# Editing a minibinder against a bacterial toxin deaminase

The starting design is a helical minibinder of 91 residues. It sits with its second and third helices against the target, a nucleic acid/nucleotide deaminase of a polymorphic toxin system from Pseudonocardiaceae.

Target sequence: MLRGRRNAPMTGHIEVDGRDYGTLSATHQDTWTTEVAQRIRALGMPADALNVKNHVEMKAVVATVRSGARNARVIINHAPCGSEPRAPIGCEQYLPVFIPKGCSVTVLGTDAQGNLFQQTYLGRAPA

Starting design: MSKKKKMKKAAKALKKKLKRLRKKGASKEDILFEIMDDEKLAPLEDIFYYYTRYYKNKAEGRELSEEILSEFKAAKEFVKENGLDIDVLFN

In silico complex, binder last:
Amino acid sequence: MLRGRRNAPMTGHIEVDGRDYGTLSATHQDTWTTEVAQRIRALGMPADALNVKNHVEMKAVVATVRSGARNARVIINHAPCGSEPRAPIGCEQYLPVFIPKGCSVTVLGTDAQGNLFQQTYLGRAPA
Amino acid sequence: MSKKKKMKKAAKALKKKLKRLRKKGASKEDILFEIMDDEKLAPLEDIFYYYTRYYKNKAEGRELSEEILSEFKAAKEFVKENGLDIDVLFN
């Protein structure tokens, strides 16, 4: 019905300041999901941002914050939601206001045409 | 318990929660936070996801993909079948 139909990665590989955090699911609630939701609330982001609380890109941010690190790399098999021209709002738009200032998340993936997607998102969230 | 049964149980919980929050005069934004971050409503997360995508993109004047249109239609049918009144929260 609804699961797995979103243009979001099913899984992703995450590294935080060179530390391997392994593979995380984009479709299962886990403790990272809880921390993402908590950070969305703490930052005063709109409630509708909770729609991406399971996404690997968002989970990578909270892993970075928790470890006191500055940089994360996320390897996924899609482009972040909201990254295509005229795409619906998604992680592309949320990431800059979710990532702490001074931190970054680099997403490596594949767009719908099979081309390499690589984007570094610089944070603007309050420290 | 099957996914369908879990969703129907969560729909009943949502209906009760909405009635309580609306009676208390909770704001639209506060209601959204309460329902989208509630573990008891986790079986409805895809409903909330496609409602969010549909209404946000319509409000921004963005083209809606076939995926979003199809999934929102299914979500709206479920919402209607279970007597839920949530469109106003996302629109």

On binder helix 2, F33 and M36 cover a patch around target L50. Helix 3 runs past target D48 and N51 toward a target loop containing A87, P88 and I89, which binder R62 and I68 also reach.

All structures and outcomes here come from computed predictions of the interface, with no affinity measured. Each round is compared with the baseline, the best design so far, and its edits are kept only if they improve on it.

## Round 1: L32->V, Y49->E, E71->Q

Binder L32 grazes target A47, Y49 rests on target N51, and E71 has no steady contact. With the three edits, predicted affinity is essentially unchanged, so the baseline stays. V32 packs against target A47, while E49 keeps the old contact and adds a salt bridge to target R5. These gains may be offset by the loss of hydrogen bonds from binder E29 and R53.

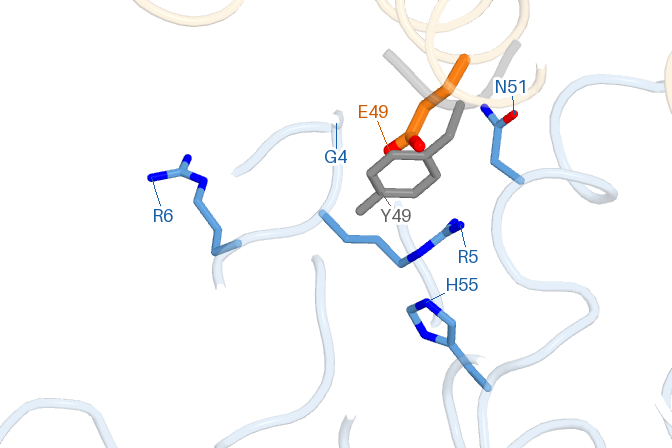
Y49->E near target R5 and N51, with the old side chain in gray, the new one in orange and target residues in blue. Only one of the repeated predictions is pictured each time, with dashes for its possible hydrogen bonds; some don't hold up in repeat predictions, and the text doesn't count them.

## Round 2: E29->F, Y50->L, K56->S

E29 hydrogen-bonds to the backbone of target A47, Y50 touches target L2, and K56 forms a salt bridge with target D48. Predicted binding is weaker after the edits. The variant cannot be placed reliably, though removing two polar interactions is a plausible cause.

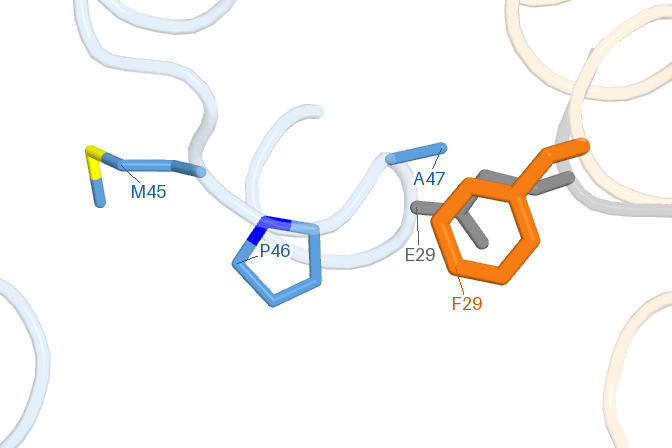
E29->F beside target P46 and A47, with the variant laid onto the baseline pose.

## Round 3: E67->I, E71->F, A75->G

Of these helix 4 residues, only E67 reaches the target, brushing its R5. Predicted affinity decreases, and no dependable pose emerges. The old contacts do not explain this, although glycine may destabilize the helix.

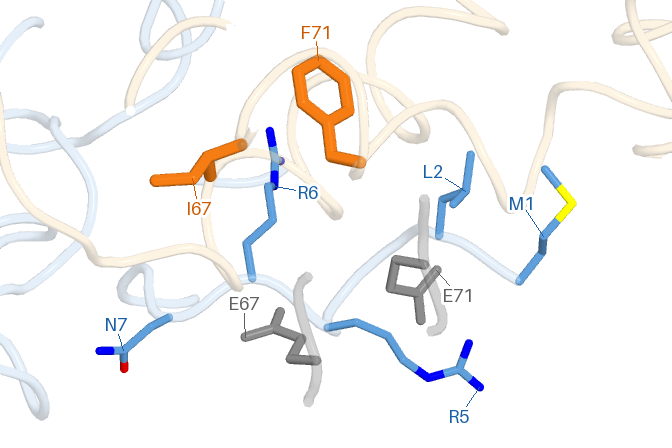
E67->I and E71->F overlaid on the baseline pose, near target L2 and R5.

## Round 4: K3->L, L32->F, D37->W

Binder D37 pairs with target R41, L32 lightly touches target A47, and K3 has no steady partner. The variant has lower predicted affinity. Its placement is uncertain, but it gives up a salt-bridging acid, and two new aromatic side chains could crowd helix 2.

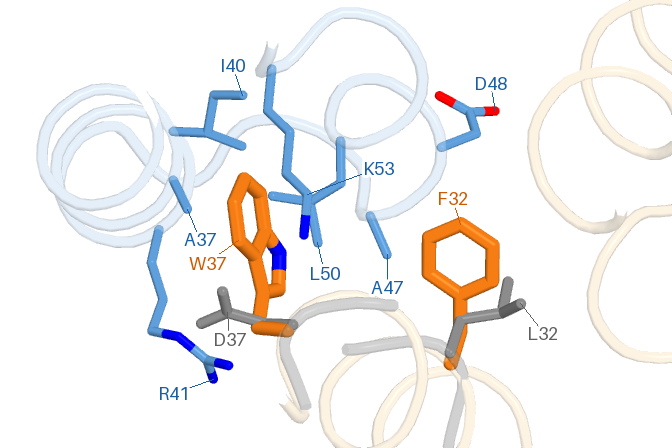
D37->W and L32->F superimposed on the baseline pose, with target R41, A47 and L50.

## Round 5: M36->H, A42->I, T52->Y

M36 and T52 both lie against target D48 and N51, with M36 also covering target L50, while A42 grazes target Q29. The edits weaken predicted binding and leave the pose unresolved. Rings at 36 and 52 may fit poorly in this closely packed region.

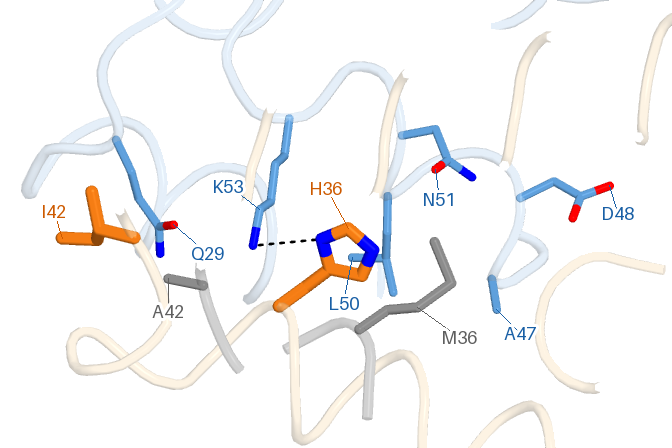
M36->H and A42->I with target Q29, D48, L50 and N51.

## Round 6: K56->R, E67->N

K56 forms a salt bridge with target D48 and leans on target I89, whereas E67 only brushes target R5. Predicted affinity increases, and both edits enter the baseline. R56 retains both partners, and N67 grazes target R3. Arginine's broad guanidinium group may engage the carboxylate better than lysine's amine does, though neither edit is tested alone.

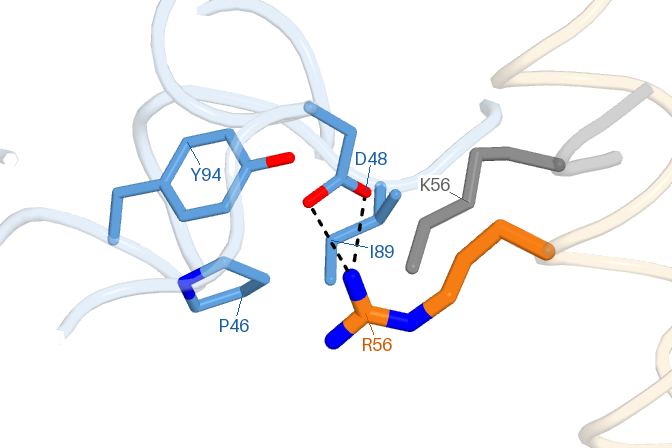
K56->R with target D48 and I89.

## Round 7: D46->M, L64->M, E66->D

In the new baseline, D46 rests against target L2, and binder L64 and E66 make no lasting contact. Predicted binding becomes much weaker. With no trustworthy pose to inspect, the cause of so large a drop is unclear.

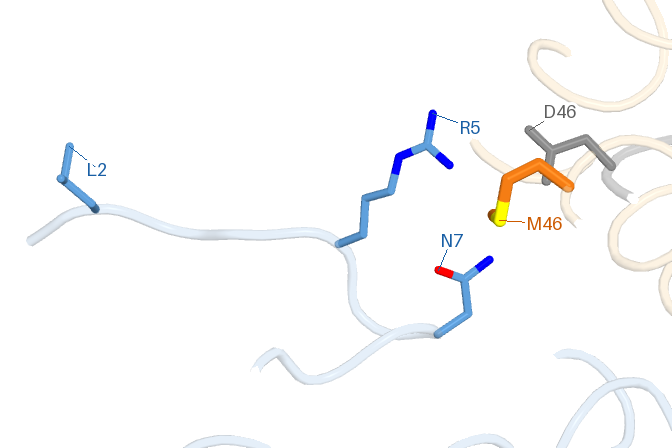
D46->M near target L2, R5 and N7.

## Round 8: R56->F, E63->Y, A74->T

R56 holds the salt bridge to target D48, while E63 and A74 just reach target R86 and L2, respectively. Predicted affinity is lower. F56 packs against target P46, D48 and I89, and Y63 against target R86. The added packing apparently fails to make up for the lost charge pair.

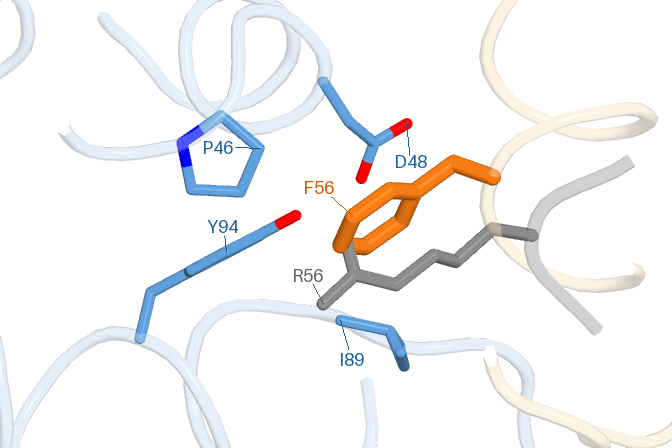
R56->F among target P46, D48 and I89.

## Round 9: F33->D, F48->R, R62->Y

Binder F33 nestles among target I40, R41, A47 and L50. R62 hydrogen-bonds to the backbone of target A87, and binder F48 has no steady target contact. Predicted affinity decreases sharply, and the binder has no reliable placement. Putting a carboxylate into a largely nonpolar patch is a likely cost, although the other edits may contribute.

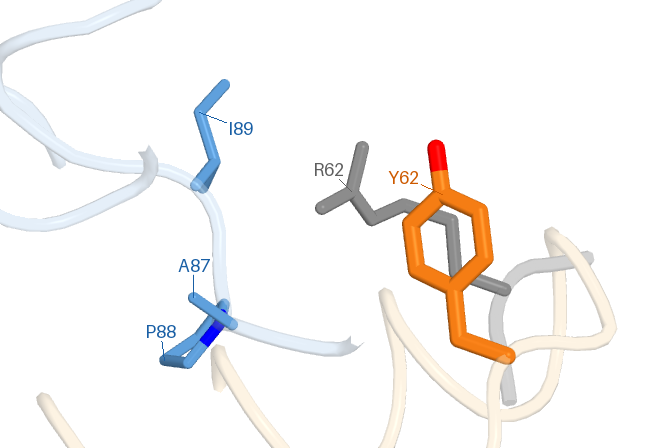
R62->Y laid onto the baseline pose beside target A87, P88 and I89.

## Round 10: K5->E, M7->E, R53->A

Binder K5 and M7, on helix 1, make no steady target contact. Binder R53 touches target P88 and hydrogen-bonds to the backbone of target I89. Predicted affinity is much higher, and all three edits are carried forward.

A53 still touches target P88, now joined by binder Y49, and binder N57 gains hydrogen bonds to the backbone of target A87 and I89. A small side chain probably lets this loop settle against helix 3, though a contribution from the new glutamates cannot be excluded.

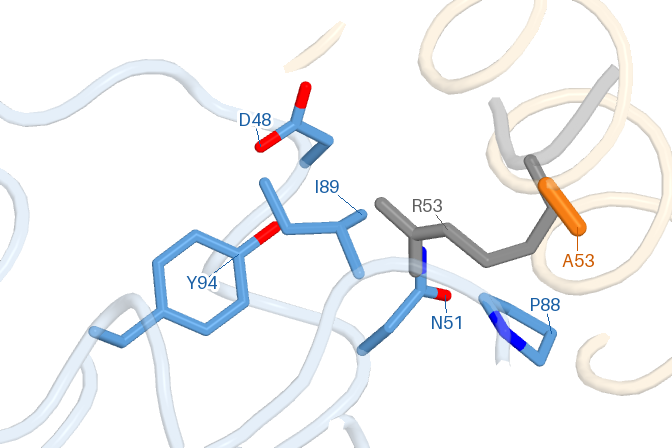
R53->A with target N51, P88 and I89.

## Round 11: R56->V, N57->E

R56 pairs with target D48, and N57 bonds to the backbone of target A87 and I89. Replacing them makes predicted binding far weaker. V56 touches only target I89, and E57 keeps only the hydrogen bond to that residue. The lost salt bridge and the lost amide donor probably outweigh a new pairing of binder E63 with target R86.

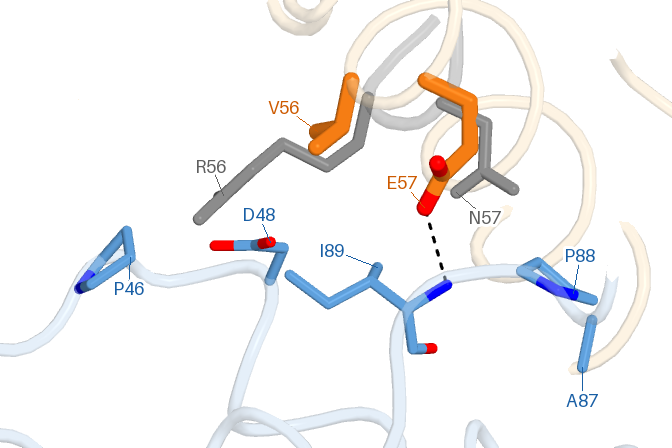
R56->V and N57->E facing target D48, A87, P88 and I89.

## Round 12: A53->E, S70->N

Binder A53 sits against target P88, and S70 has no regular partner. A large decrease in predicted affinity follows. The pose shifts, E53 only skims the target loop, and hydrogen bonds from T52 to target N51 and from N57 to target A87 disappear. A longer, charged side chain seems ill suited to the space beside the proline ring.

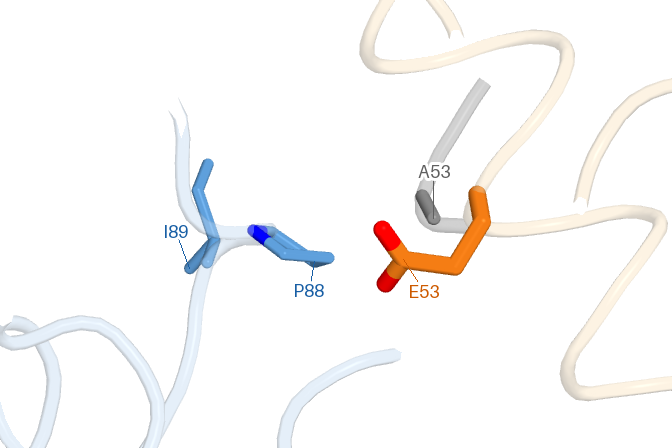
A53->E next to target P88 and I89.

## Round 13: M36->T, E71->M

M36 spans target A47, D48 and L50 and makes a backbone hydrogen bond to target K53. E71 has no steady contact. Predicted affinity is much lower for this pair. T36 reaches only target L50, and M71 finds no partner, which suggests that short, branched threonine cannot cover the surface that methionine does.

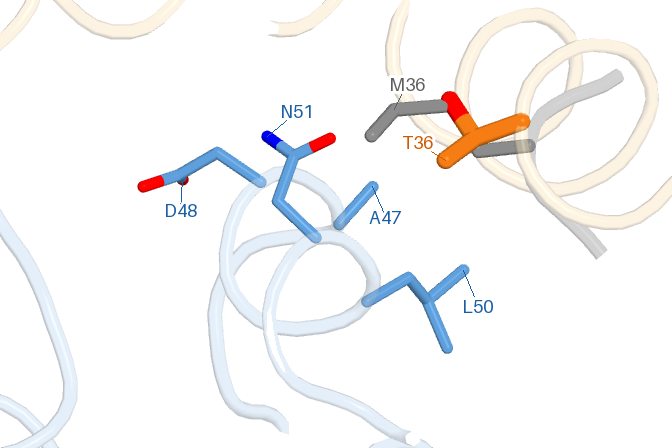
M36->T with target A47, D48 and L50.

## Round 14: E45->G, R56->E

Binder E45 now only grazes target N51, while R56 makes its salt bridge with target D48. The edited design shows far weaker predicted binding. E56 puts a negative charge beside that aspartate, and binder N57 loses both hydrogen bonds to the target loop. Repulsion is the likely reason, perhaps compounded by glycine loosening helix 3.

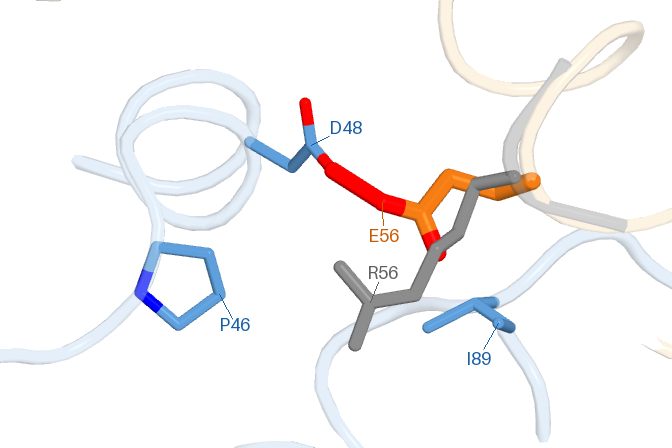
R56->E beside target P46, D48 and I89.

## Round 15: F33->I, D46->E

F33 contacts target I40, R41, A47 and L50, and binder D46 has no steady partner in this baseline. Predicted affinity decreases steeply. I33 retains only target R41, and E46 brushes target N7. Isoleucine is hydrophobic too, so the patch appears to need the reach and breadth of the ring.

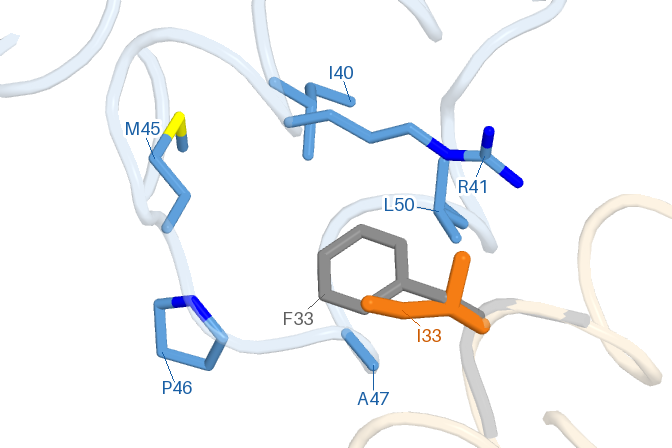
F33->I among target I40, R41, A47 and L50.

## Round 16: A53->H, I68->T

Binder A53 and I68 both press against target P88. With both replaced, predicted binding is much weaker. H53 still touches the proline, but binder T68, Y49 and N57 do not, and N57 loses its hydrogen bond to target I89. Histidine's bulk may hold the loop away, while threonine withdraws nonpolar support.

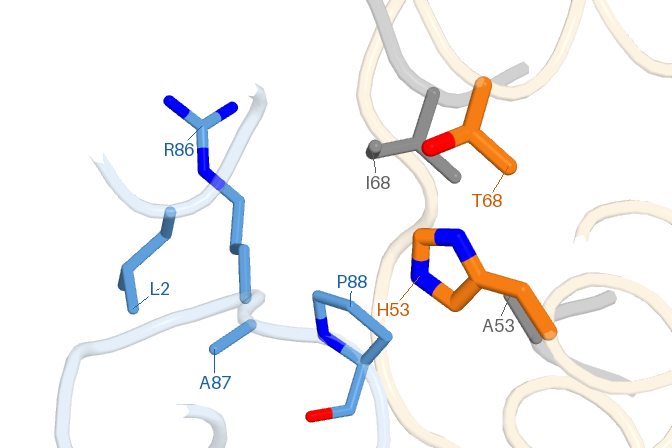
A53->H and I68->T around target A87 and P88.

## Round 17: A26->L, A42->I, E60->F

Binder loop residues A26 and A42 have no steady contacts, and E60 on helix 3 just reaches target I89. Predicted binding is stronger, so the variant becomes the baseline. F60 packs against target I89, I42 grazes target Q29, and binder E34 gains a salt bridge to target R41. Covering the nonpolar isoleucine with a ring is a plausible benefit, but the edits' separate effects are unknown.

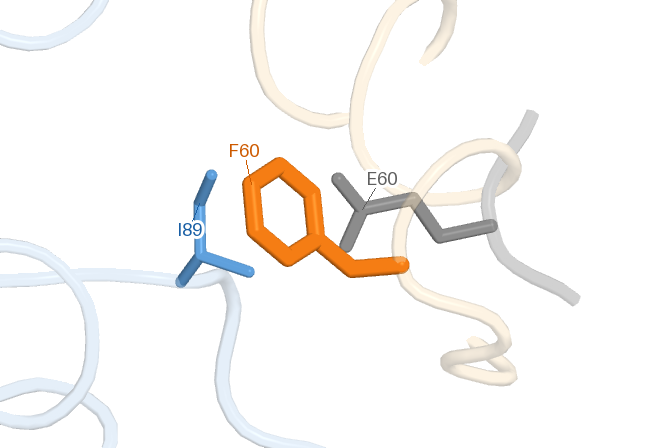
E60->F beside target I89.

## Round 18: E29->V, Y49->E

Binder E29 hydrogen-bonds to the backbone of target A47, close to the like charge of target D48. Y49 touches target M1, N51 and P88. Predicted affinity is far lower, and no reliable pose is found. Y49->E is tolerated in the round 1 variant, so the cost may come from E29->V, from the tyrosine's wider contacts in this baseline, or from both.

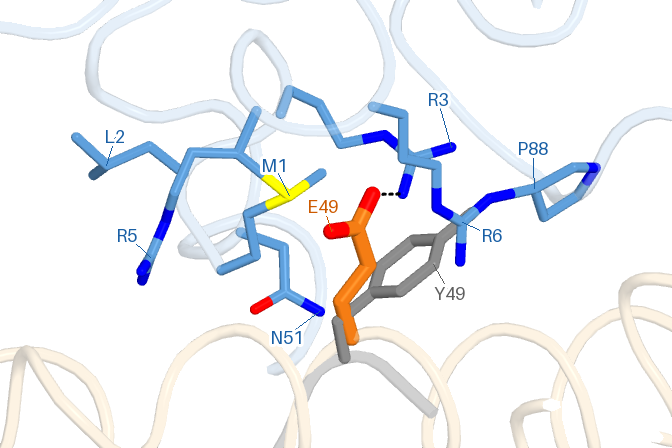
Y49->E with target M1, R5, N51 and P88.

## The final design

The best design is the one from round 17, with much higher predicted affinity than the start and a confidently modelled interface. It carries K5->E, M7->E, A26->L, A42->I, R53->A, K56->R, E60->F and E67->N.

Final sequence: MSKKEKEKKAAKALKKKLKRLRKKGLSKEDILFEIMDDEKLIPLEDIFYYYTAYYRNKAFGRELSENILSEFKAAKEFVKENGLDIDVLFN

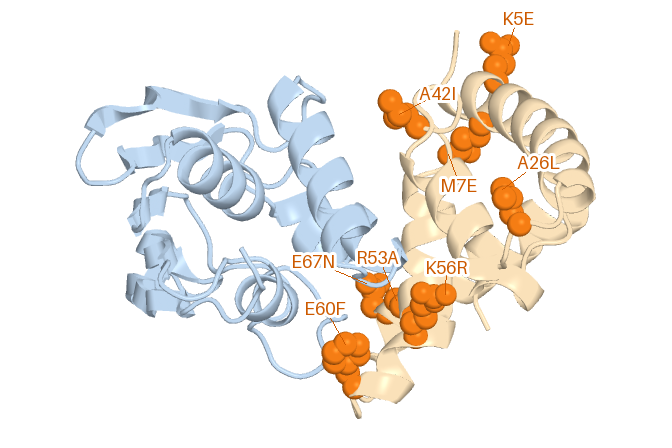
The final complex, with the target in pale blue, the binder in pale orange and side chains that differ from the start as orange spheres.

## What this target wants from a binder

Because every round combines edits, the preferences at single positions are inferences. On binder helix 2, the predictions favor large nonpolar side chains over the patch around target A47 and L50: an aromatic ring at 33 and a long, flexible methionine at 36. Shorter, branched replacements cover less of it.

Opposite target D48, they favor a positive charge at binder position 56, with arginine the best of those tried. Every variant with a neutral or acidic residue there has weaker predicted binding.

At the target loop from A87 to I89, they favor a close fit. A small alanine at binder position 53 appears to leave room for Y49, N57 and I68 to gather around target P88. Binder N57 and R62 supply hydrogen bonds to the target backbone, and F60 covers target I89.

The changes to avoid, on these predictions, are bulk or charge at binder position 53, loss of the positive charge at 56, and smaller or more polar side chains at 33 and 36.